# Fitting an antibody to a Chitinimonas protein

The starting design is an antibody Fv set against a Chitinimonas protein annotated as a Tat (twin-arginine translocation) pathway signal sequence.

Target: MRGPNPSRRRLLKQGVLLGVAAAGGPALAGELRLADLPAARAAIRQLQARSTLQSSAGMSPYRTLVHCAQSIEYSLSGYPQLKPRWFRASLGRSAAQYFLWRGAMQHDLDAPLPGAPAIAPDGALSEAFARLHRALDAFEQAAAHGRPLAEHFAYGPLPADQYARLHAYHLAEHLGSLGLA

Starting design: VH: DVQLQESGPSLVKPSQTLSLTCSVTGDSVTSDSWSWIRKFPGNRLEYMGYVSSTGSTSYNPSLKSRISITRDTSKNQYYLDLNSVTTEDTATYYCANYDGDYWGQGTLVTVSA VL: DIVLTQSPATLSVTPGNSVSLSCRASQSVSRYVHWYQQKSHESPRLLIKYGSTLESGIPSRFRGRGRGTRFRLSINSVETEDFGMYFCQQDLYAPYTFGGGTKLEIK

The two are predicted to dock like this:
Amino acid sequence: MRGPNPSRRRLLKQGVLLGVAAAGGPALAGELRLADLPAARAAIRQLQARSTLQSSAGMSPYRTLVHCAQSIEYSLSGYPQLKPRWFRASLGRSAAQYFLWRGAMQHDLDAPLPGAPAIAPDGALSEAFARLHRALDAFEQAAAHGRPLAEHFAYGPLPADQYARLHAYHLAEHLGSLGLA
Amino acid sequence: DVQLQESGPSLVKPSQTLSLTCSVTGDSVTSDSWSWIRKFPGNRLEYMGYVSSTGSTSYNPSLKSRISITRDTSKNQYYLDLNSVTTEDTATYYCANYDGDYWGQGTLVTVSA
Amino acid sequence: DIVLTQSPATLSVTPGNSVSLSCRASQSVSRYVHWYQQKSHESPRLLIKYGSTLESGIPSRFRGRGRGTRFRLSINSVETEDFGMYFCQQDLYAPYTFGGGTKLEIK
């Protein structure tokens, strides 16, 4: 669930203030950090080499991987449901800048993307990994060739380089829950 | 105004390498990504691959072991090499920019003994 | 590979009438479908990019729409210079692929 709540609003405000003071916030204990999409791709391959996966979050490994693929796919095609424009232009933008400053994201690992179709609770992990790699390939090609990207549902419009970093941070949170943290 | 023109042989024998040149005018070959596309008899189009503005390449997997796309920035040209051709490689070959805004006129290459 | 299926294969029309050409993808390609026209002895010409964006210099009688798996190209009031082949192309997922084409011909 990605709607506004008091904890997320307080983080957004703190992020704006802290972002002015320093580049790159400190890493939290046990937090996986992935600086860019190449690092995220390497982390995905590490998980893919395992015979089984377990999640420390409520989503199954299959749901987690498909959720990550959806997030990247929607950055190309458009998210099904956007937060209000005033949020995307203000609080959402500030949250994105806080995460870019910090080098990592904090979000509810079990929240679906707003308006996205439900994800089956289980399925073939090999298919989920292939889908995720394909989504990343499509995003990286679009970014490299200056092709239009869709507004993020919460952060609004993003330059390709910031979008790529935020995707890496989002992946870091979910991949950490699958055993890389 | 950007213009592209293909040049090279119109007849190639089986098992030889098909080599084509695309000459680019009105823009630098380093400012865009550049593609090769071919049209078979019967109006089937196939995307063969491209060379990026940084010199990296991407090839259609069906051609991966046979295809090479290169460029020469001093001549403002890029090239297609297709190894070990057969009669099934007979097609009209086009050069184009990545986004498809600009195309060469096309060159028919026949592969025949 | 993503298969693009164009229909009809041939469309006969009297100049002045309107037509619609179909392109269906075997899986979602988002908005990453482009439409090309190719007349006899000419190179392909980009008409529509990203499903619906009219390329600079293309007449407004051409209109594209669709996303996901179903795309259409419409030509309002066909003119004599519009006859030829029309191809859709996807470039979201490698290898990039073209449809089999629709031949637009005079009735």

Every structure and binding outcome here is computed, and nothing is measured. Numbering runs sequentially along each chain.

Heavy-chain S33, Y50 and Y98 gather around target H145. Light-chain Y32, Y50 and D91 hold the target loop at R147 and P148, while light-chain L92 and Y93 lie against the helix carrying A138. Each design mutates the incumbent, the best so far, and is compared with it.

## Design 1

Light-chain S30 rests against target S77, and D91, in CDR-L3, forms a salt bridge with target R147. What does S30E + D91F do?

Prediction: The calculation strongly disfavors it, and finds no reliable pose. Phenylalanine cannot offer arginine a polar partner, though either mutation could be responsible.

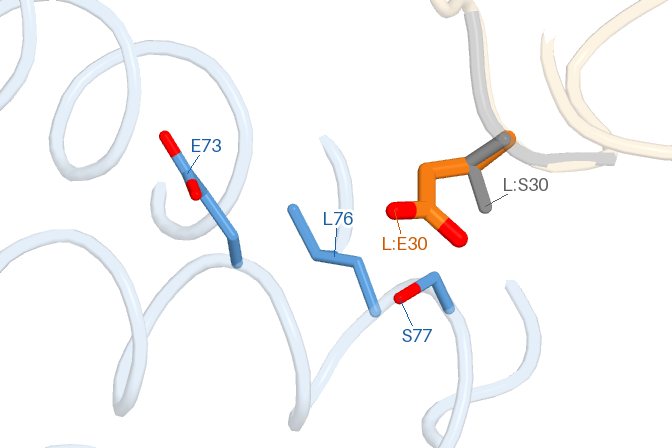
Light-chain S30E laid onto the earlier pose near target E73, L76 and S77, with the old side chain gray, the new orange and target residues blue. Each close-up shows one of several predicted models, with close polar atoms joined by dashes; the text counts only contacts that most of the models share.

## Design 2

Light-chain R31 only brushes the target around S77 and P148, while D91 pairs with R147. How does R31Y + D91K fare?

Prediction: It is disfavored, and its placement is uncertain. Lysine may repel R147, but the tyrosine's effect cannot be separated out.

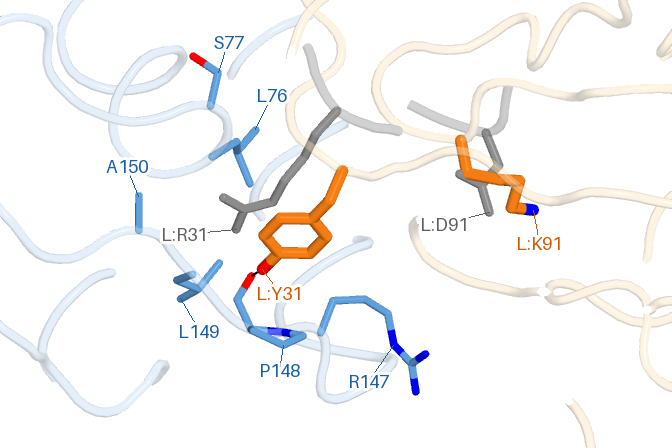
Light-chain R31Y + D91K with target L76, S77 and R147 through A150.

## Design 3

Light-chain Y50 hydrogen-bonds to target R147 and leans on P148, while Y96 grazes Q141. What follows from Y50W + Y96I?

Prediction: This pair is heavily disfavored, with no dependable pose. Tryptophan may crowd the loop, or losing Y96 may unsettle the antibody's own packing.

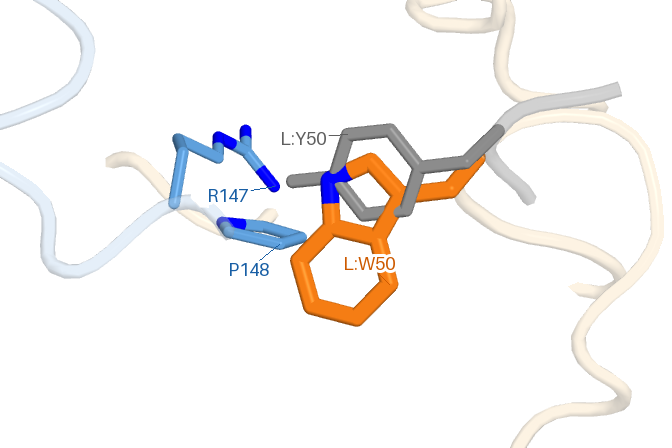
Light-chain Y50W beside target R147 and P148.

## Design 4

Light-chain L92 sits against target A138. How is the aromatic ring of L92F received?

Prediction: The calculation disfavors it and cannot place the antibody with confidence. A rigid ring probably fits this spot less well than leucine.

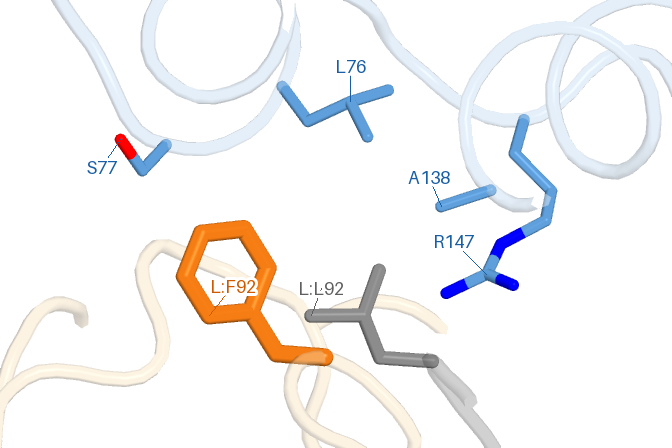
Light-chain L92F among target L76, S77, A138 and R147.

## Design 5

Light-chain D91 holds target R147 by a salt bridge and a backbone hydrogen bond. What happens with the neutral amide of D91N?

Prediction: It is favored and becomes the incumbent. N91 keeps the backbone bond, and both hydrogen-bonds to and lies against R147. Heavy-chain D32 gains a bond to H145, and heavy-chain Y50 moves from H145 to Q141. Charge at 91 seems dispensable, perhaps because heavy-chain D99 also pairs with R147.

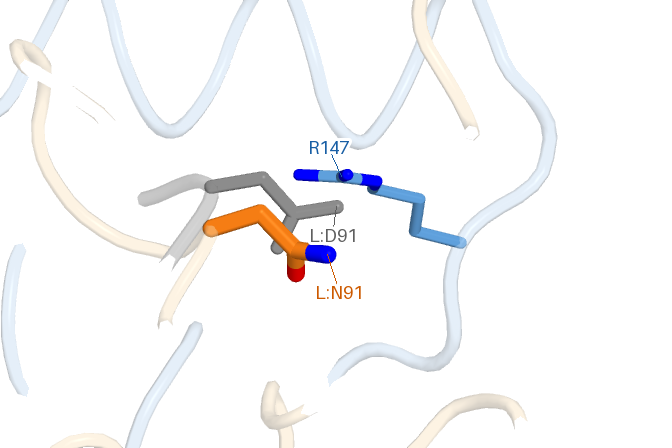
Light-chain D91N beside target R147.

## Design 6

Heavy-chain Y98, in CDR-H3, contacts target Q141, H145 and R147, while light-chain Y96 skims Q141. What of heavy-chain Y98W + light-chain Y96N?

Prediction: The pair is sharply disfavored, and no convincing pose emerges. Tryptophan may be too large here, although this design shares the loss of Y96 with design 3.

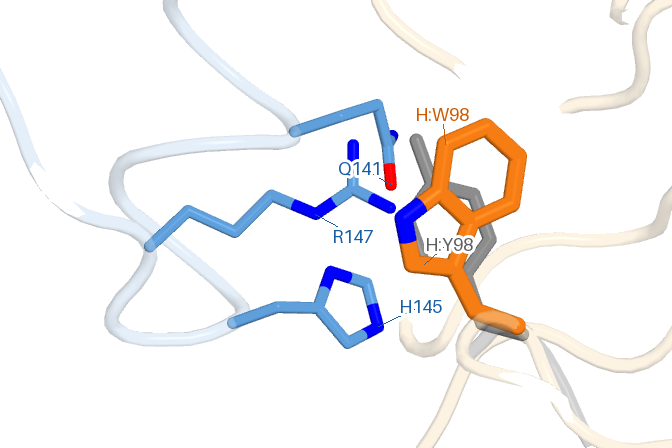
Heavy-chain Y98W laid onto the earlier pose, with target Q141, H145 and R147.

## Design 7

Heavy-chain D99 forms a salt bridge with target R147, and light-chain Y93 covers R134 and A138. Where does heavy-chain D99E + light-chain Y93L lead?

Prediction: The calculation favors it, so both mutations carry forward. E99 keeps the bridge and reaches H145, and L93 touches target E73. Heavy-chain S33 loses its bond to H145. Glutamate's longer reach may help, but neither mutation is tested alone.

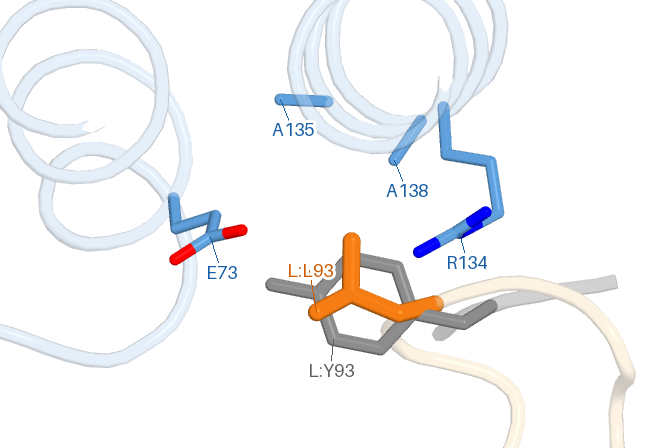
Light-chain Y93L with target E73, R134, A135 and A138.

## Design 8

Light-chain Y50 now lies against target R147 and P148 without its earlier hydrogen bond. What does removing the hydroxyl, Y50F, do?

Prediction: Favored by the calculation, this becomes the incumbent. F50 keeps both contacts, while heavy-chain S33 regains its bond to H145 and D32 loses its own. The ring is probably what matters, and an unpaired hydroxyl may be costly to bury.

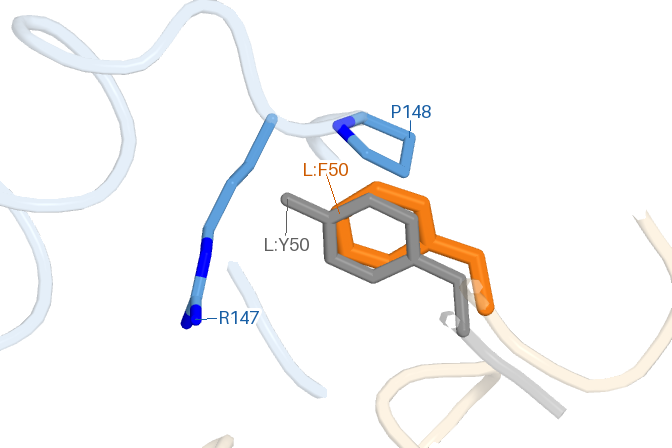
Light-chain Y50F beside target R147 and P148.

## Design 9

Heavy-chain D32 and S52 make only glancing contact with target H145 and Q141, respectively. What comes of D32E + S52G?

Prediction: The result is strongly disfavored, with no trustworthy pose. Such faint contacts do not explain it, though glycine might loosen CDR-H2.

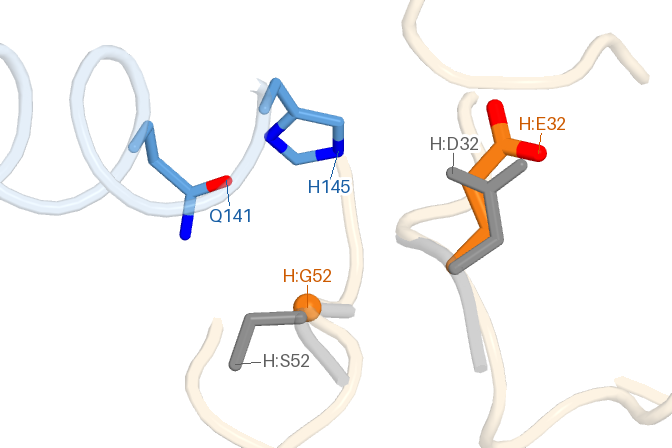
Heavy-chain D32E + S52G near target Q141 and H145.

## Design 10

Light-chain L92 now rests on target L76. How does the shorter L92V compare?

Prediction: Valine is disfavored. It touches L76 and S77, and light-chain S28 gains a bond to the S77 backbone, so the contacts do not account for the decline. Together with L92F, this suggests leucine's particular shape suits the site.

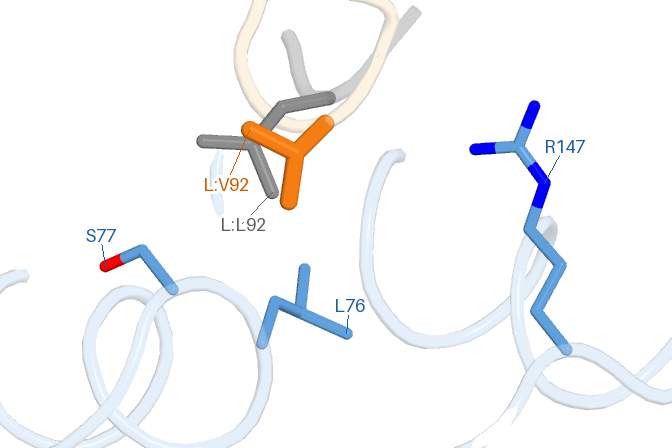
Light-chain L92V with target L76, S77 and R147.

## Design 11

Light-chain S30 meets target S77, and L93 now just grazes R134 and A138. What does S30Y + L93R bring?

Prediction: The calculation is essentially indifferent, and the incumbent stays. Y30 extends to L149 and A150, bonding to the L149 backbone, while R93 finds no lasting partner. The mutations may offset each other, or both may matter little.

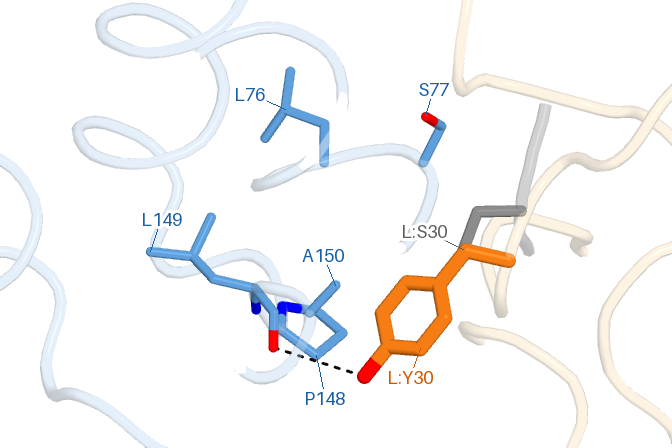
Light-chain S30Y with target L76, S77, P148, L149 and A150.

## Design 12

Heavy-chain E99 forms a salt bridge with target R147. What is the effect of E99I?

Prediction: It is heavily disfavored. I99 makes no persistent target contact, and light-chain Y32 and N91 lose packing against P148 and R147. The acid likely anchors this loop for its neighbors as well.

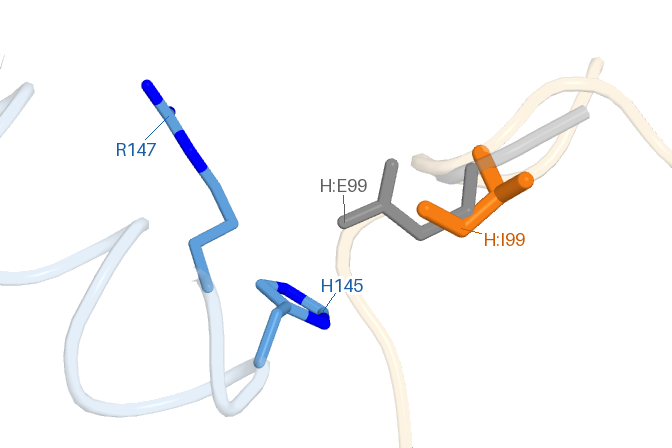
Heavy-chain E99I near target H145 and R147.

## Design 13

Heavy-chain S33 hydrogen-bonds to target Q141 and H145, while T57 has no regular target contact. How does S33I + T57P fare?

Prediction: The calculation favors the pair, and both are kept. The pose shifts: I33 settles against target D137, heavy-chain Y50 bonds to D137, and D32 bonds to H145 again, while Y98 leaves H145 and R147. P57 stays off the target. Isoleucine may reseat the antibody, or proline may stiffen CDR-H2; the credit cannot be divided.

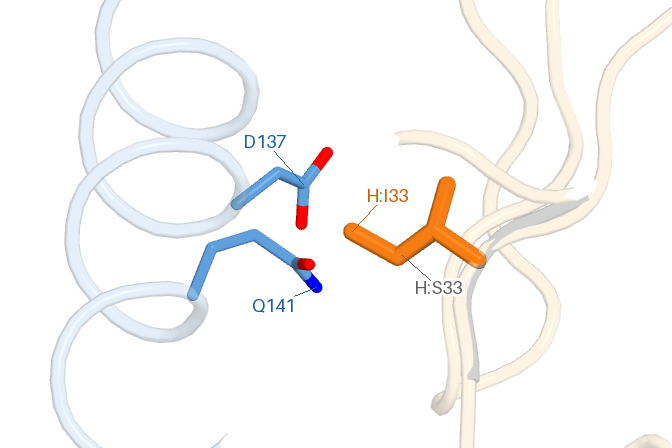
Heavy-chain S33I near target D137 and Q141, with the old binder laid onto the new pose.

## Design 14

Heavy-chain D32 lies against target H145 and hydrogen-bonds to it. What does swapping acid for amide, D32N, do here?

Prediction: The calculation strongly disfavors it. N32 merely brushes Q141 and H145. A carboxylate is probably the better hydrogen-bond acceptor for this histidine, so the swap that helps at light-chain 91 does not transfer.

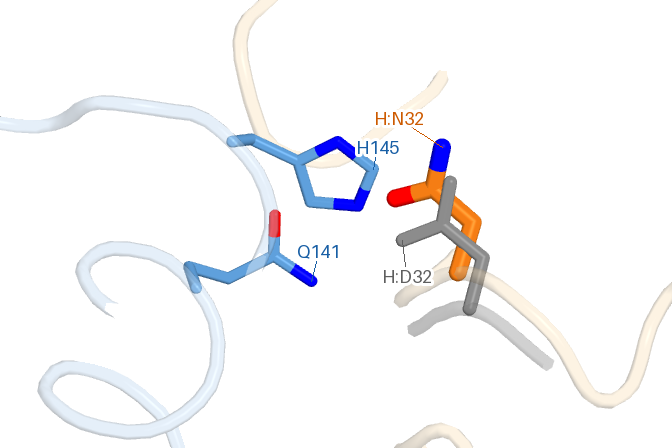
Heavy-chain D32N near target Q141 and H145.

## What this target wants

Design 13 is the overall best, strongly favored over the start and with a confidently predicted interface. It carries heavy-chain S33I + T57P + D99E and light-chain Y50F + D91N + Y93L.

Final design: VH: DVQLQESGPSLVKPSQTLSLTCSVTGDSVTSDIWSWIRKFPGNRLEYMGYVSSTGSPSYNPSLKSRISITRDTSKNQYYLDLNSVTTEDTATYYCANYEGDYWGQGTLVTVSA VL: DIVLTQSPATLSVTPGNSVSLSCRASQSVSRYVHWYQQKSHESPRLLIKFGSTLESGIPSRFRGRGRGTRFRLSINSVETEDFGMYFCQQNLLAPYTFGGGTKLEIK

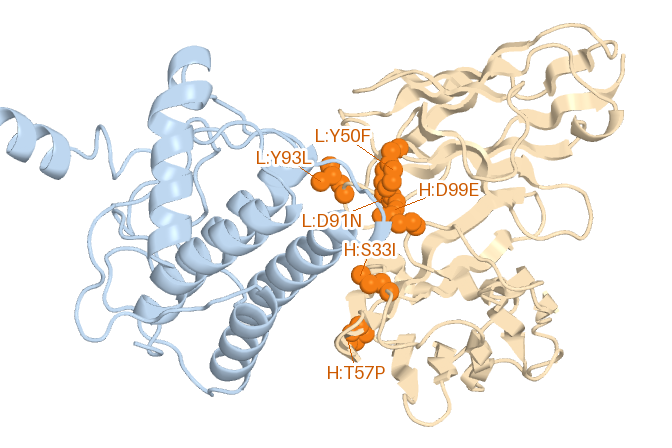
The whole final complex, with the target pale blue, the binder pale orange and side chains that differ from the start as orange spheres.

The predictions favor a firm hold on the target's H145 to P148 stretch. R147 takes an acid at heavy-chain 99 and a neutral amide at light-chain 91, with light-chain Y32 and F50 laying rings against R147 and P148. H145 prefers aspartate at heavy-chain 32.

In the favored pose, heavy-chain I33, Y50 and Y98 cover the target helix from D137 to Q141, and the hydroxyls of heavy-chain T54 and S56 bond to target R45. Light-chain 92, beside target S77, does best as leucine.

The predictions argue against removing the acids at heavy-chain 32 and 99, and against phenylalanine or valine at light-chain 92. Tryptophan at light-chain 50 or heavy-chain 98, replacing light-chain Y96, and phenylalanine or lysine at light-chain 91 are also suspect, though each appears only in paired mutations. Extra contacts alone do not ensure better predicted binding.